The target is a PTS EIIB type-2 domain-containing protein from Aeromicrobium.

Target sequence: MNEKLLVVCGTGMGSSMILKMMVDQVVGAQKLPFDVSSDLASGARSSGADVIVAGLDLAPTLTNVPATVIGIKNILDKAEIASALEEYLASKSDGED

Starting antibody Fv, numbered sequentially along each chain: VH: QVQLQQSGAELVKPGASVKLSCKASGYTFTDDPIYWVKQRPGQGLEWIGEIYPDKGDTNFNEKFKSKATLTVDKSSSTAYMQLSSLTSEDSAVYYCTRGYPMKYWGQGTLVTVSA VL: DIQMTQSPASLSVSVGETVTITCRASENIITSLAWYQQKQGKSPQLLVYAASKLKDGVPSRFSGSGSGTQYSLKINSLQSEDFGSYYCQHSAELPYTFGGGTKLEIK

In silico complex, binder last:
Amino acid sequence: MNEKLLVVCGTGMGSSMILKMMVDQVVGAQKLPFDVSSDLASGARSSGADVIVAGLDLAPTLTNVPATVIGIKNILDKAEIASALEEYLASKSDGED
Amino acid sequence: QVQLQQSGAELVKPGASVKLSCKASGYTFTDDPIYWVKQRPGQGLEWIGEIYPDKGDTNFNEKFKSKATLTVDKSSSTAYMQLSSLTSEDSAVYYCTRGYPMKYWGQGTLVTVSA
Amino acid sequence: DIQMTQSPASLSVSVGETVTITCRASENIITSLAWYQQKQGKSPQLLVYAASKLKDGVPSRFSGSGSGTQYSLKINSLQSEDFGSYYCQHSAELPYTFGGGTKLEIK
């Protein structure tokens, strides 16, 4: 079963959809086991996501969510995004040990 | 602990088919894809393909797309790979794996194709 | 498909030496690279993922590095249990191809 990944985007920002697009490209190209969706920060708590990805401007504000929160410094950096998602997947398996 | 227990060695004739099994335990079987890897003596490792147990979705290395069929039985937490139209090139050890990127490996199943 | 060129194919070394194994990808793989160790008669075991991250329990004498198309695995102060074969593998797109392997032998 794929992990539910929520990209949290800011309102009114022209580039806020870029993070979603970059996550989609990484997940799709590498066939990582994520189901990717997006929403505003206000929808994050009720989303049912297993993991939330957001830029550093929003990630610290996502408190009291039942999901792992990943902050991305450079939303144009596919290597940063891929590394963070891969680390999440590896740490999920470590919890099974 | 996570375990992937593979079926025993197979000795088969050219042109036949064989079905290999990989029984998973110690984790929720539907959480991760199961990968399959081929290793011929002295030839290194080749990624064959993957199966997502919850829906049965598969992806293949194009080289193996017509050779291998991947299935699962969710009730027994077992993944299967069937190899068809066997030739001597199919003689190898076959592994199942899971976890990111391939963290847990079965012990391997030796397939020997011999006239 | 992305091709992985691994070198050297084999290496004879003594305990205590430092070893570097390299992998070159035919395309940018954005650090989505893993290293596996396979001892004689055993299944491969994960050492490194995401180019430089050590799997839990792997000794710190192992380190991975690289980006883009060039990647390396370094083994400092080789121990007797480190002999065997090493493989890189990318996961940047399907299929997830392996390098040709490096056999590390006792000198």
């Amino acid at each position: 079963m794929n992990e539910k990944l929520l990209v949290v985007c800011g309102t009114g920002m022209g580039s806020s959809m870029i993070l979603k697009m970059m996550v989609d490209q990484v997940v799709g190209a590498q066939k990582l086991p994520f189901d990717v969706s997006s929403d505003l920060a206000s929808g994050a708590r009720s989303s049912g996501a297993d993991v939330i990805v957001a830029g550093l401007d929003l990630a610290p504000t996502l408190t009291n969510v039942p999901a792992t929160v990943i902050g991305i410094k450079n939303i144009l950096d596919k290597a940063e995004i891929a590394s963070a998602l891969e680390e999440y997947l590896a740490s999920k398996s470590d919890g099974e040990d | 602990q996570v375990q992937l227990q593979q079926s025993g060695a197979e000795l088969v004739k050219p042109g036949a088919s064989v079905k290999l099994s990989c029984k998973a335990s110690g984790y929720t079987f539907t959480d991760d894809p199961i990968y399959w890897v081929k290793q011929r003596p002295g030839q290194g490792l080749e990624w064959i393909g993957e199966i997502y147990p919850d829906k049965g979705d598969t992806n293949f290395n194009e080289k193996f797309k017509s050779k291998a069929t991947l299935t699962v039985d969710k009730s027994s937490s077992t993944a299967y790979m069937q190899l068809s139209s066997l030739t001597s090139e199919d003689s190898a050890v076959y592994y199942c794996t899971r976890g990111y990127p391939m963290k847990y490996w079965g012990q391997g199943t030796l397939v020997t194709v011999s006239a | 498909d992305i091709q992985m060129t691994q070198s050297p194919a084999s290496l004879s070394v003594s305990v205590g030496e430092t070893v570097t194994i390299t992998c070159r990808a035919s395309e940018n793989i954005i650090t989505s690279l893993a290293w596996y160790q396979q001892k004689q008669g055993k299944s491969p075991q994960l050492l490194v993922y995401a180019a430089s991250k050590l799997k839990d329990g792997v000794p710190s004498r192992f380190s991975g590095s690289g980006s883009g198309t060039q990647y390396s695995l370094k083994i400092n102060s080789l121990q007797s249990e480190d002999f065997g074969s090493y493989y890189c593998q990318h996961s940047a797109e399907l299929p997830y191809t392996f390098g040709g392997g490096t056999k590390l032998e006792i000198k």

Every structure and outcome here is computed, and none has been measured in the lab.

The first mutant is heavy-chain Y27->I + light-chain D56->P. Y27, in CDR-H1, only grazes the target's E96, while D56, in CDR-L2, sits near the target's similarly charged D94. It seems from the prediction that this variant binds less strongly than the running best, here the starting design. The model cannot place it reliably, so there are no contacts to explain the loss, and either edit could be responsible.

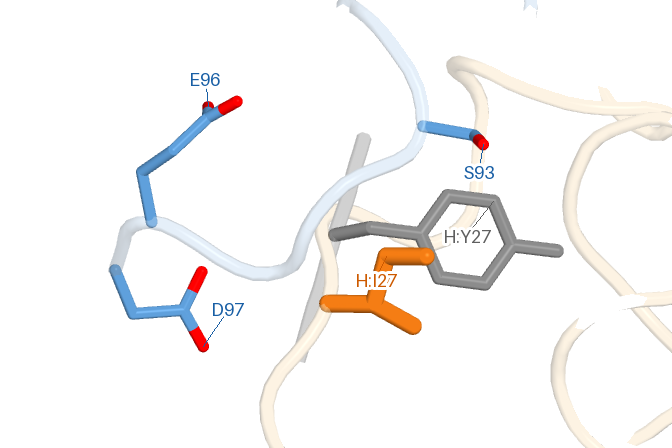
Heavy-chain Y27->I near target S93, E96 and D97, with the old side chain gray, the new one orange and the target's residues blue. Each close-up shows one of several predicted models, with close polar atoms joined by dashes; the discussion ignores those that don't recur across predictions.

Next comes light-chain D56->E + L94->E. D56 again starts beside the target's D94, and L94, in CDR-L3, rests against the target's K31. In terms of predicted binding, the pair makes the binder far inferior to the running best. No dependable structure emerges. Glutamate keeps the negative charge at position 56 and replaces a hydrophobic side chain at 94, and either could plausibly hurt.

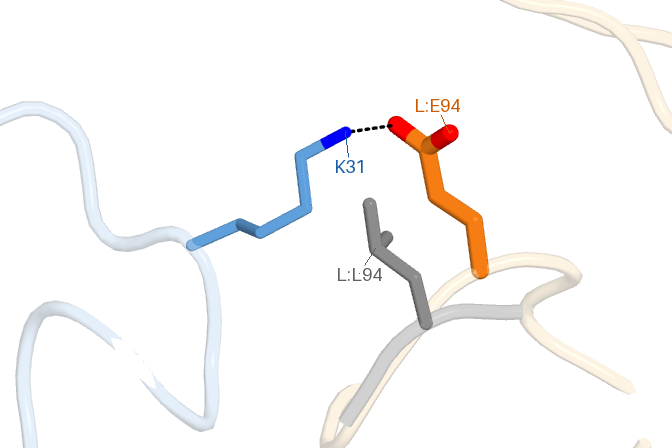
Light-chain L94->E beside target K31.

Light-chain S32->K changes a small CDR-L1 residue that hydrogen-bonds to the target's Q30 and E86. The variant shows much poorer predicted binding, and its position on the target is uncertain. Lysine might look like a natural partner for E86, but it is probably too long for a spot where serine reaches both neighbors.

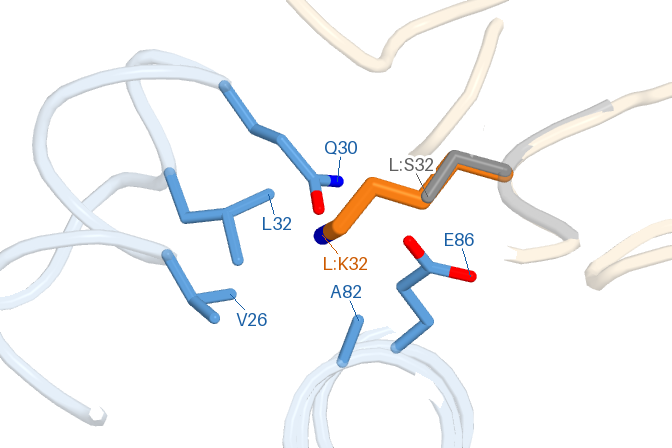
Light-chain S32->K, laid onto the earlier design's pose, among target V26, Q30, L32, A82 and E86.

Light-chain D56->L takes the aspartate near the target's D94 on its own. Per the model, this edit probably boosts affinity by a large margin, and the mutant becomes the running best. Leucine lies against D94, heavy-chain K103 gains a hydrogen bond to the target's S93, and heavy-chain D32 is no longer close to the target's acidic E96. The likely benefit is that repulsion gives way to a snug, uncharged contact. Proline also removed the charge, but it constrains the backbone and came with a second edit.

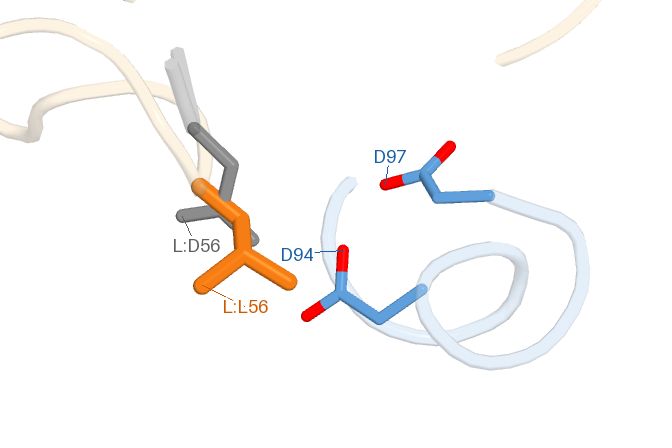
Light-chain D56->L with target D94 and D97.

The following mutant is heavy-chain Y52->Q + light-chain T31->A. Y52, in CDR-H2, leans on the target's P33, and T31, in CDR-L1, brushes the target's A79, S83 and E86. This variant is a keeper: it is predicted to bind better, and both edits join the running best. Q52 only skims the target's N2, and A31 makes no lasting contact. The contacts do not explain the gain, and neither edit can be credited alone.

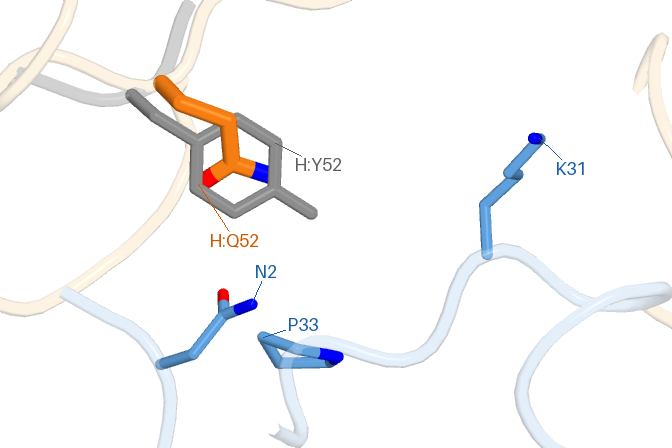
Heavy-chain Y52->Q near target N2, K31 and P33.

Light-chain I30->F + Y96->L alters two loops. I30, in CDR-L1, lies across the target's helical K78, A79 and A82, while Y96, in CDR-L3, hydrogen-bonds to the backbone of the target's Q30. The modelled variant seems to bind far less strongly than the running best. F30 keeps K78 and A79 but loses A82, and L96 has no stable partner. Light-chain S91 also loses its backbone hydrogen bond to Q30, and heavy-chain Y100 shifts from the target's E86 toward its K31 and P33. A loosened hold on Q30 is a plausible cause, though phenylalanine's bulk may contribute.

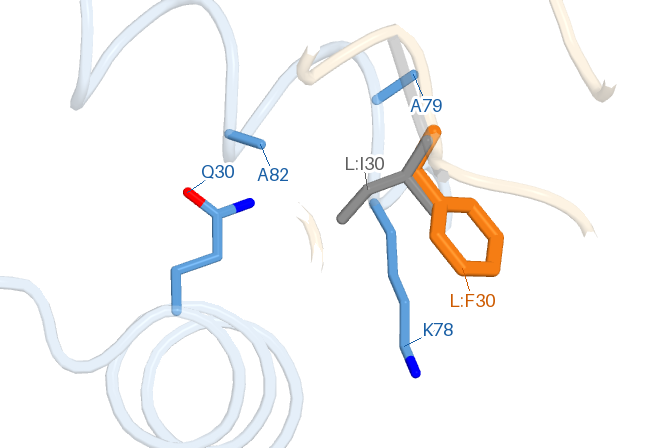
Light-chain I30->F with target Q30, K78, A79 and A82.

Light-chain Y96->R replaces that same tyrosine, bonded to the target's Q30 backbone, in a single edit. In terms of computed binding, it presumably makes the binder superior to the running best, and it is carried forward. Arginine preserves the bond. Heavy-chain P33 now meets the target's own P33 and heavy-chain N59 meets the target's K31, while heavy-chain D31 and Y100 lose contacts with the target's M1 and L89, respectively. Position 96 appears to suit a long hydrogen-bond donor, which leucine is not, and the gain may come from how the neighboring loops settle.

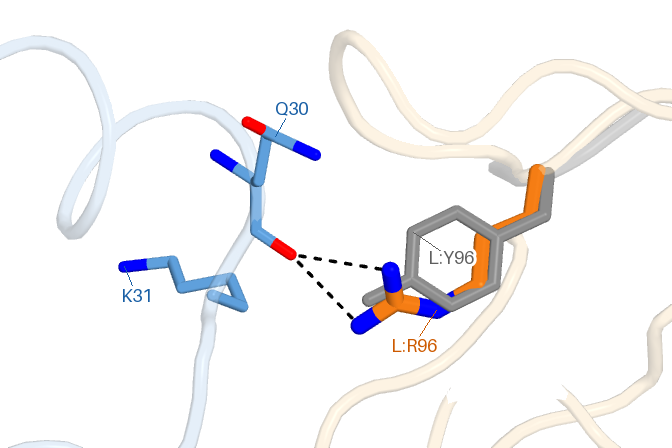
Light-chain Y96->R beside target Q30 and K31.

Heavy-chain Y104->F removes the hydroxyl from a CDR-H3 tyrosine that touches the target's S93 and hydrogen-bonds to the S93 backbone and to D97. The variant shows essentially unchanged predicted binding, so Y104 stays. Phenylalanine lies against the target's S93, E96 and D97, and heavy-chain D31 regains its backbone bond with the target's M1. The tyrosine's bonds may be worth little here, at the very end of the target chain, where water could replace them.

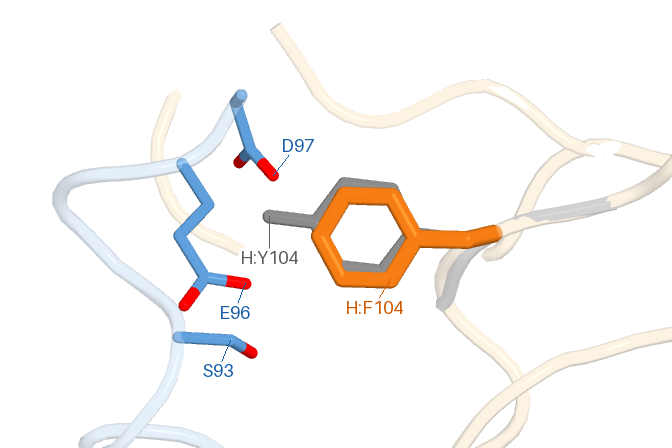
Heavy-chain Y104->F with target S93, E96 and D97.

Light-chain S32->D returns to the serine that links the target's Q30 and E86. Per the model, the edit probably lowers affinity sharply. Aspartate still touches Q30, but the hydrogen bonds are gone and its negative charge sits next to E86. Light-chain Y49 and I30 lose the target's E86 and A82, and heavy-chain N59 loses its K31, although heavy-chain Y100 recovers its L89. With both charges faring badly, the site likely needs a small, neutral hydrogen-bonding group.

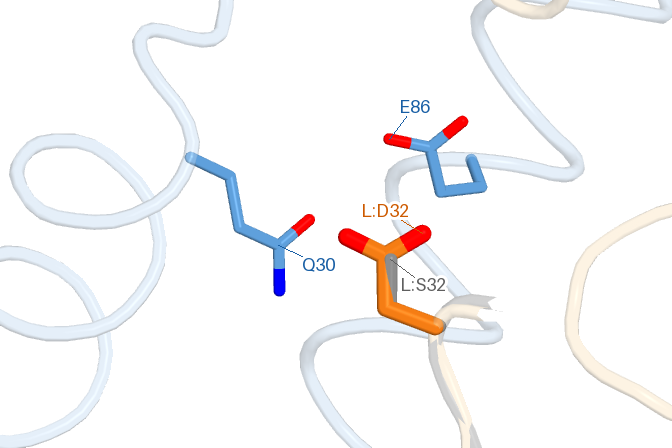
Light-chain S32->D between target Q30 and E86.

Light-chain A31->K lengthens a residue that only just reaches the target's A79 and S83. The prediction is no gain and no loss, and A31 remains. Lysine makes contact with A79 but forms no salt bridge. Its flexible side chain can probably point its charge into solvent at little cost or benefit.

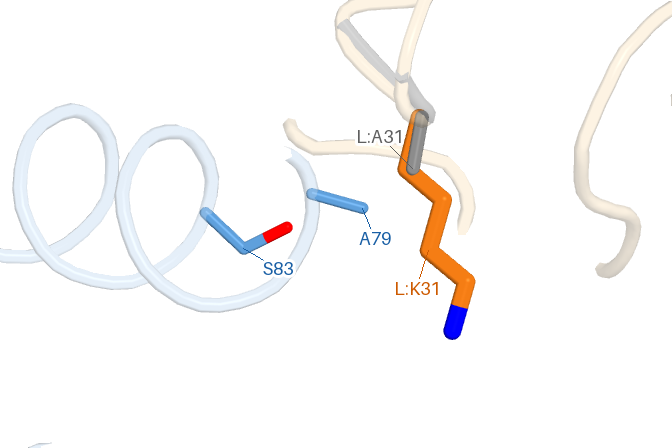
Light-chain A31->K near target A79 and S83.

Light-chain I30->N puts a polar residue in place of the isoleucine on the target's K78, A79 and A82. In the model, the variant seems to bind about as strongly as the running best, which keeps I30. Asparagine holds K78 and A79 and gives up A82. Phenylalanine did the same, so losing A82 is unlikely by itself to explain the large drop with light-chain I30->F + Y96->L.

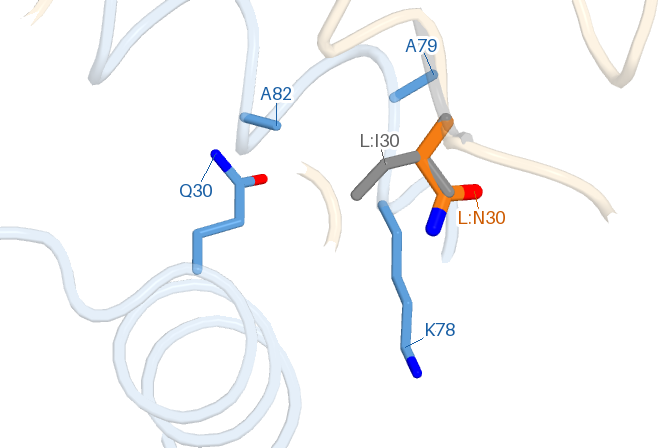
Light-chain I30->N with target Q30, K78, A79 and A82.

Heavy-chain Y100->V shrinks a CDR-H3 residue that sits against the target's L32 and E86. For predicted binding, this presumably leaves the binder on par with the running best, and it is not adopted. Valine contacts the target's P33 and L89 instead. Heavy-chain D32 loses its salt bridge to the target's K92, heavy-chain P33 leaves the target's P33, and light-chain S91 loses its bond to the target's Q30. The new hydrophobic contacts may offset these losses.

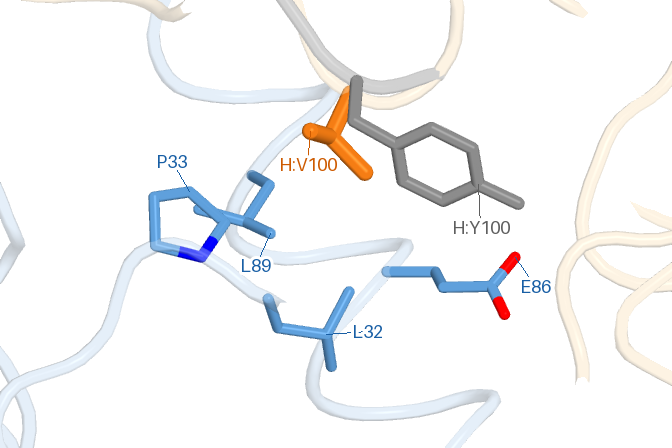
Heavy-chain Y100->V among target L32, P33, E86 and L89.

Heavy-chain Y104->I removes the whole ring of the tyrosine bonded to the target's S93 and D97. The variant shows about the same computed binding, and the running best stands. Isoleucine makes only glancing contact with the target's E96 and D97. Taken with phenylalanine, this suggests that neither the hydroxyl nor the ring contributes much.

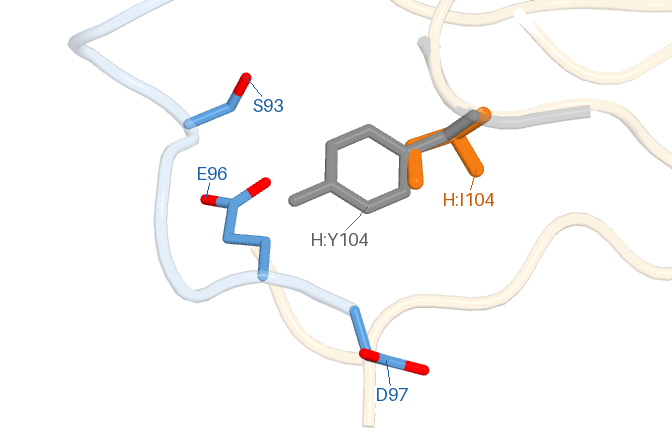
Heavy-chain Y104->I near target S93, E96 and D97.

Light-chain A50->S adds a hydroxyl to a CDR-L2 alanine that touches the target's S83. Per the model, it probably does not alter affinity, so A50 is retained. Serine keeps that contact and adds a hydrogen bond to the target's E86. The bond may only repay the cost of pulling water off the two polar groups.

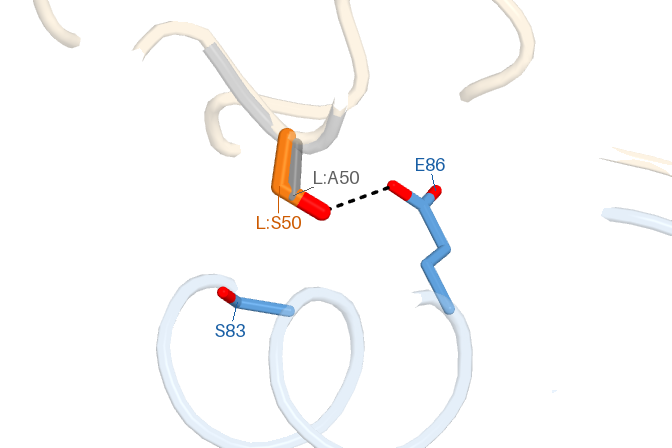
Light-chain A50->S with target S83 and E86.

Heavy-chain E50->D shortens a CDR-H2 acid that has only slight contact with the target's K31. The computed verdict is neither gain nor loss, and E50 stays. Aspartate has no consistent target partner, and light-chain S91 loses its bond to the target's Q30. That bond also vanished harmlessly with heavy-chain Y100->V, so it looks dispensable.

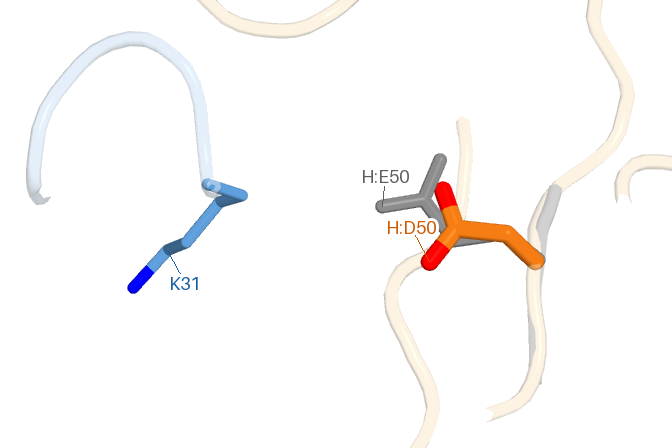
Heavy-chain E50->D near target K31.

Light-chain A92->S changes a CDR-L3 residue that grazes the target's A29 and Q30. It seems from the model that the variant binds about as strongly as the running best, which is left as it is. Serine grazes the same residues, and its hydroxyl apparently finds nothing useful to bond with.

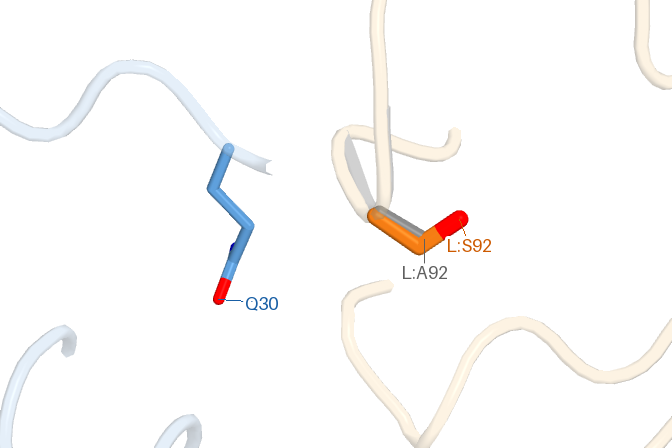
Light-chain A92->S beside target Q30.

Light-chain A31->I + L94->D pairs an edit at the fringe of the target's A79 and S83 with one at the leucine on the target's K31. In terms of predicted binding, the pair makes the binder far inferior to the running best. Yet I31 contacts the target's A79, A82 and S83, light-chain D94 forms a salt bridge with the target's K31, and a few other contacts appear. Meanwhile, heavy-chain D32, P33 and D54 lose the target's K92, P33 and M1, respectively. The local gains may pull the heavy chain out of place. Both mutants with an acid at light-chain 94 fare very badly, but each carries another edit, so the acid is only a suspect.

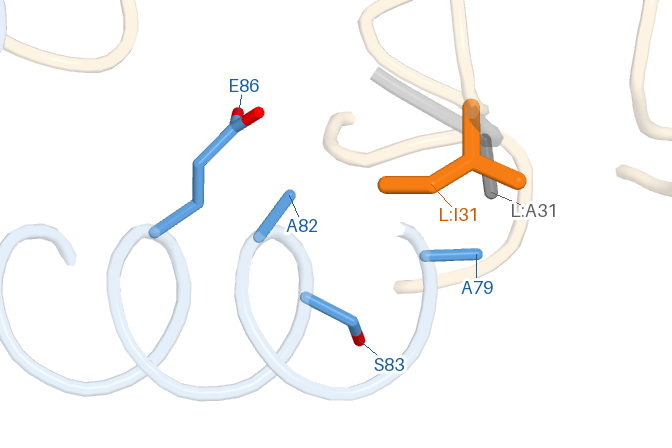
Light-chain A31->I with target A79, A82, S83 and E86.

The best design overall carries heavy-chain Y52->Q and light-chain T31->A + D56->L + Y96->R. It has a confidently modelled interface and is predicted to bind far better than the start.

Final sequence: VH: QVQLQQSGAELVKPGASVKLSCKASGYTFTDDPIYWVKQRPGQGLEWIGEIQPDKGDTNFNEKFKSKATLTVDKSSSTAYMQLSSLTSEDSAVYYCTRGYPMKYWGQGTLVTVSA VL: DIQMTQSPASLSVSVGETVTITCRASENIIASLAWYQQKQGKSPQLLVYAASKLKLGVPSRFSGSGSGTQYSLKINSLQSEDFGSYYCQHSAELPRTFGGGTKLEIK

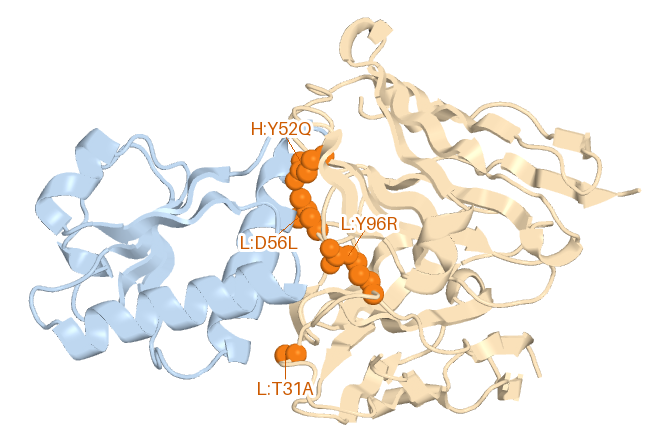
The whole final complex, with the target pale blue, the binder pale orange and the side chains that differ from the start as orange spheres.

For this target, the predictions favor close attention to the light chain. Position 56 does best with an uncharged, hydrophobic leucine against the target's D94. Position 32 favors a small, neutral serine between the target's Q30 and E86, and position 96 a long donor, preferably arginine, reaching the target's Q30 backbone. Leucine is the safer choice at light-chain 94, against the target's K31.

Salt bridges complete the modelled interface, from heavy-chain D32, R98 and K103 to the target's K92, E96 and D94, and from light-chain K53 to the target's E87, although these binder residues are never edited. Heavy-chain 50, 100 and 104 and light-chain 30, 31, 50 and 92 tolerate the single edits tried, without benefit.

The predictions argue against an acid facing the target's D94, against either charge at light-chain 32 and, more tentatively, against an acid at light-chain 94 or a residue unable to hydrogen-bond at light-chain 96. They also caution that an extra hydrogen bond or salt bridge does not by itself make a better design.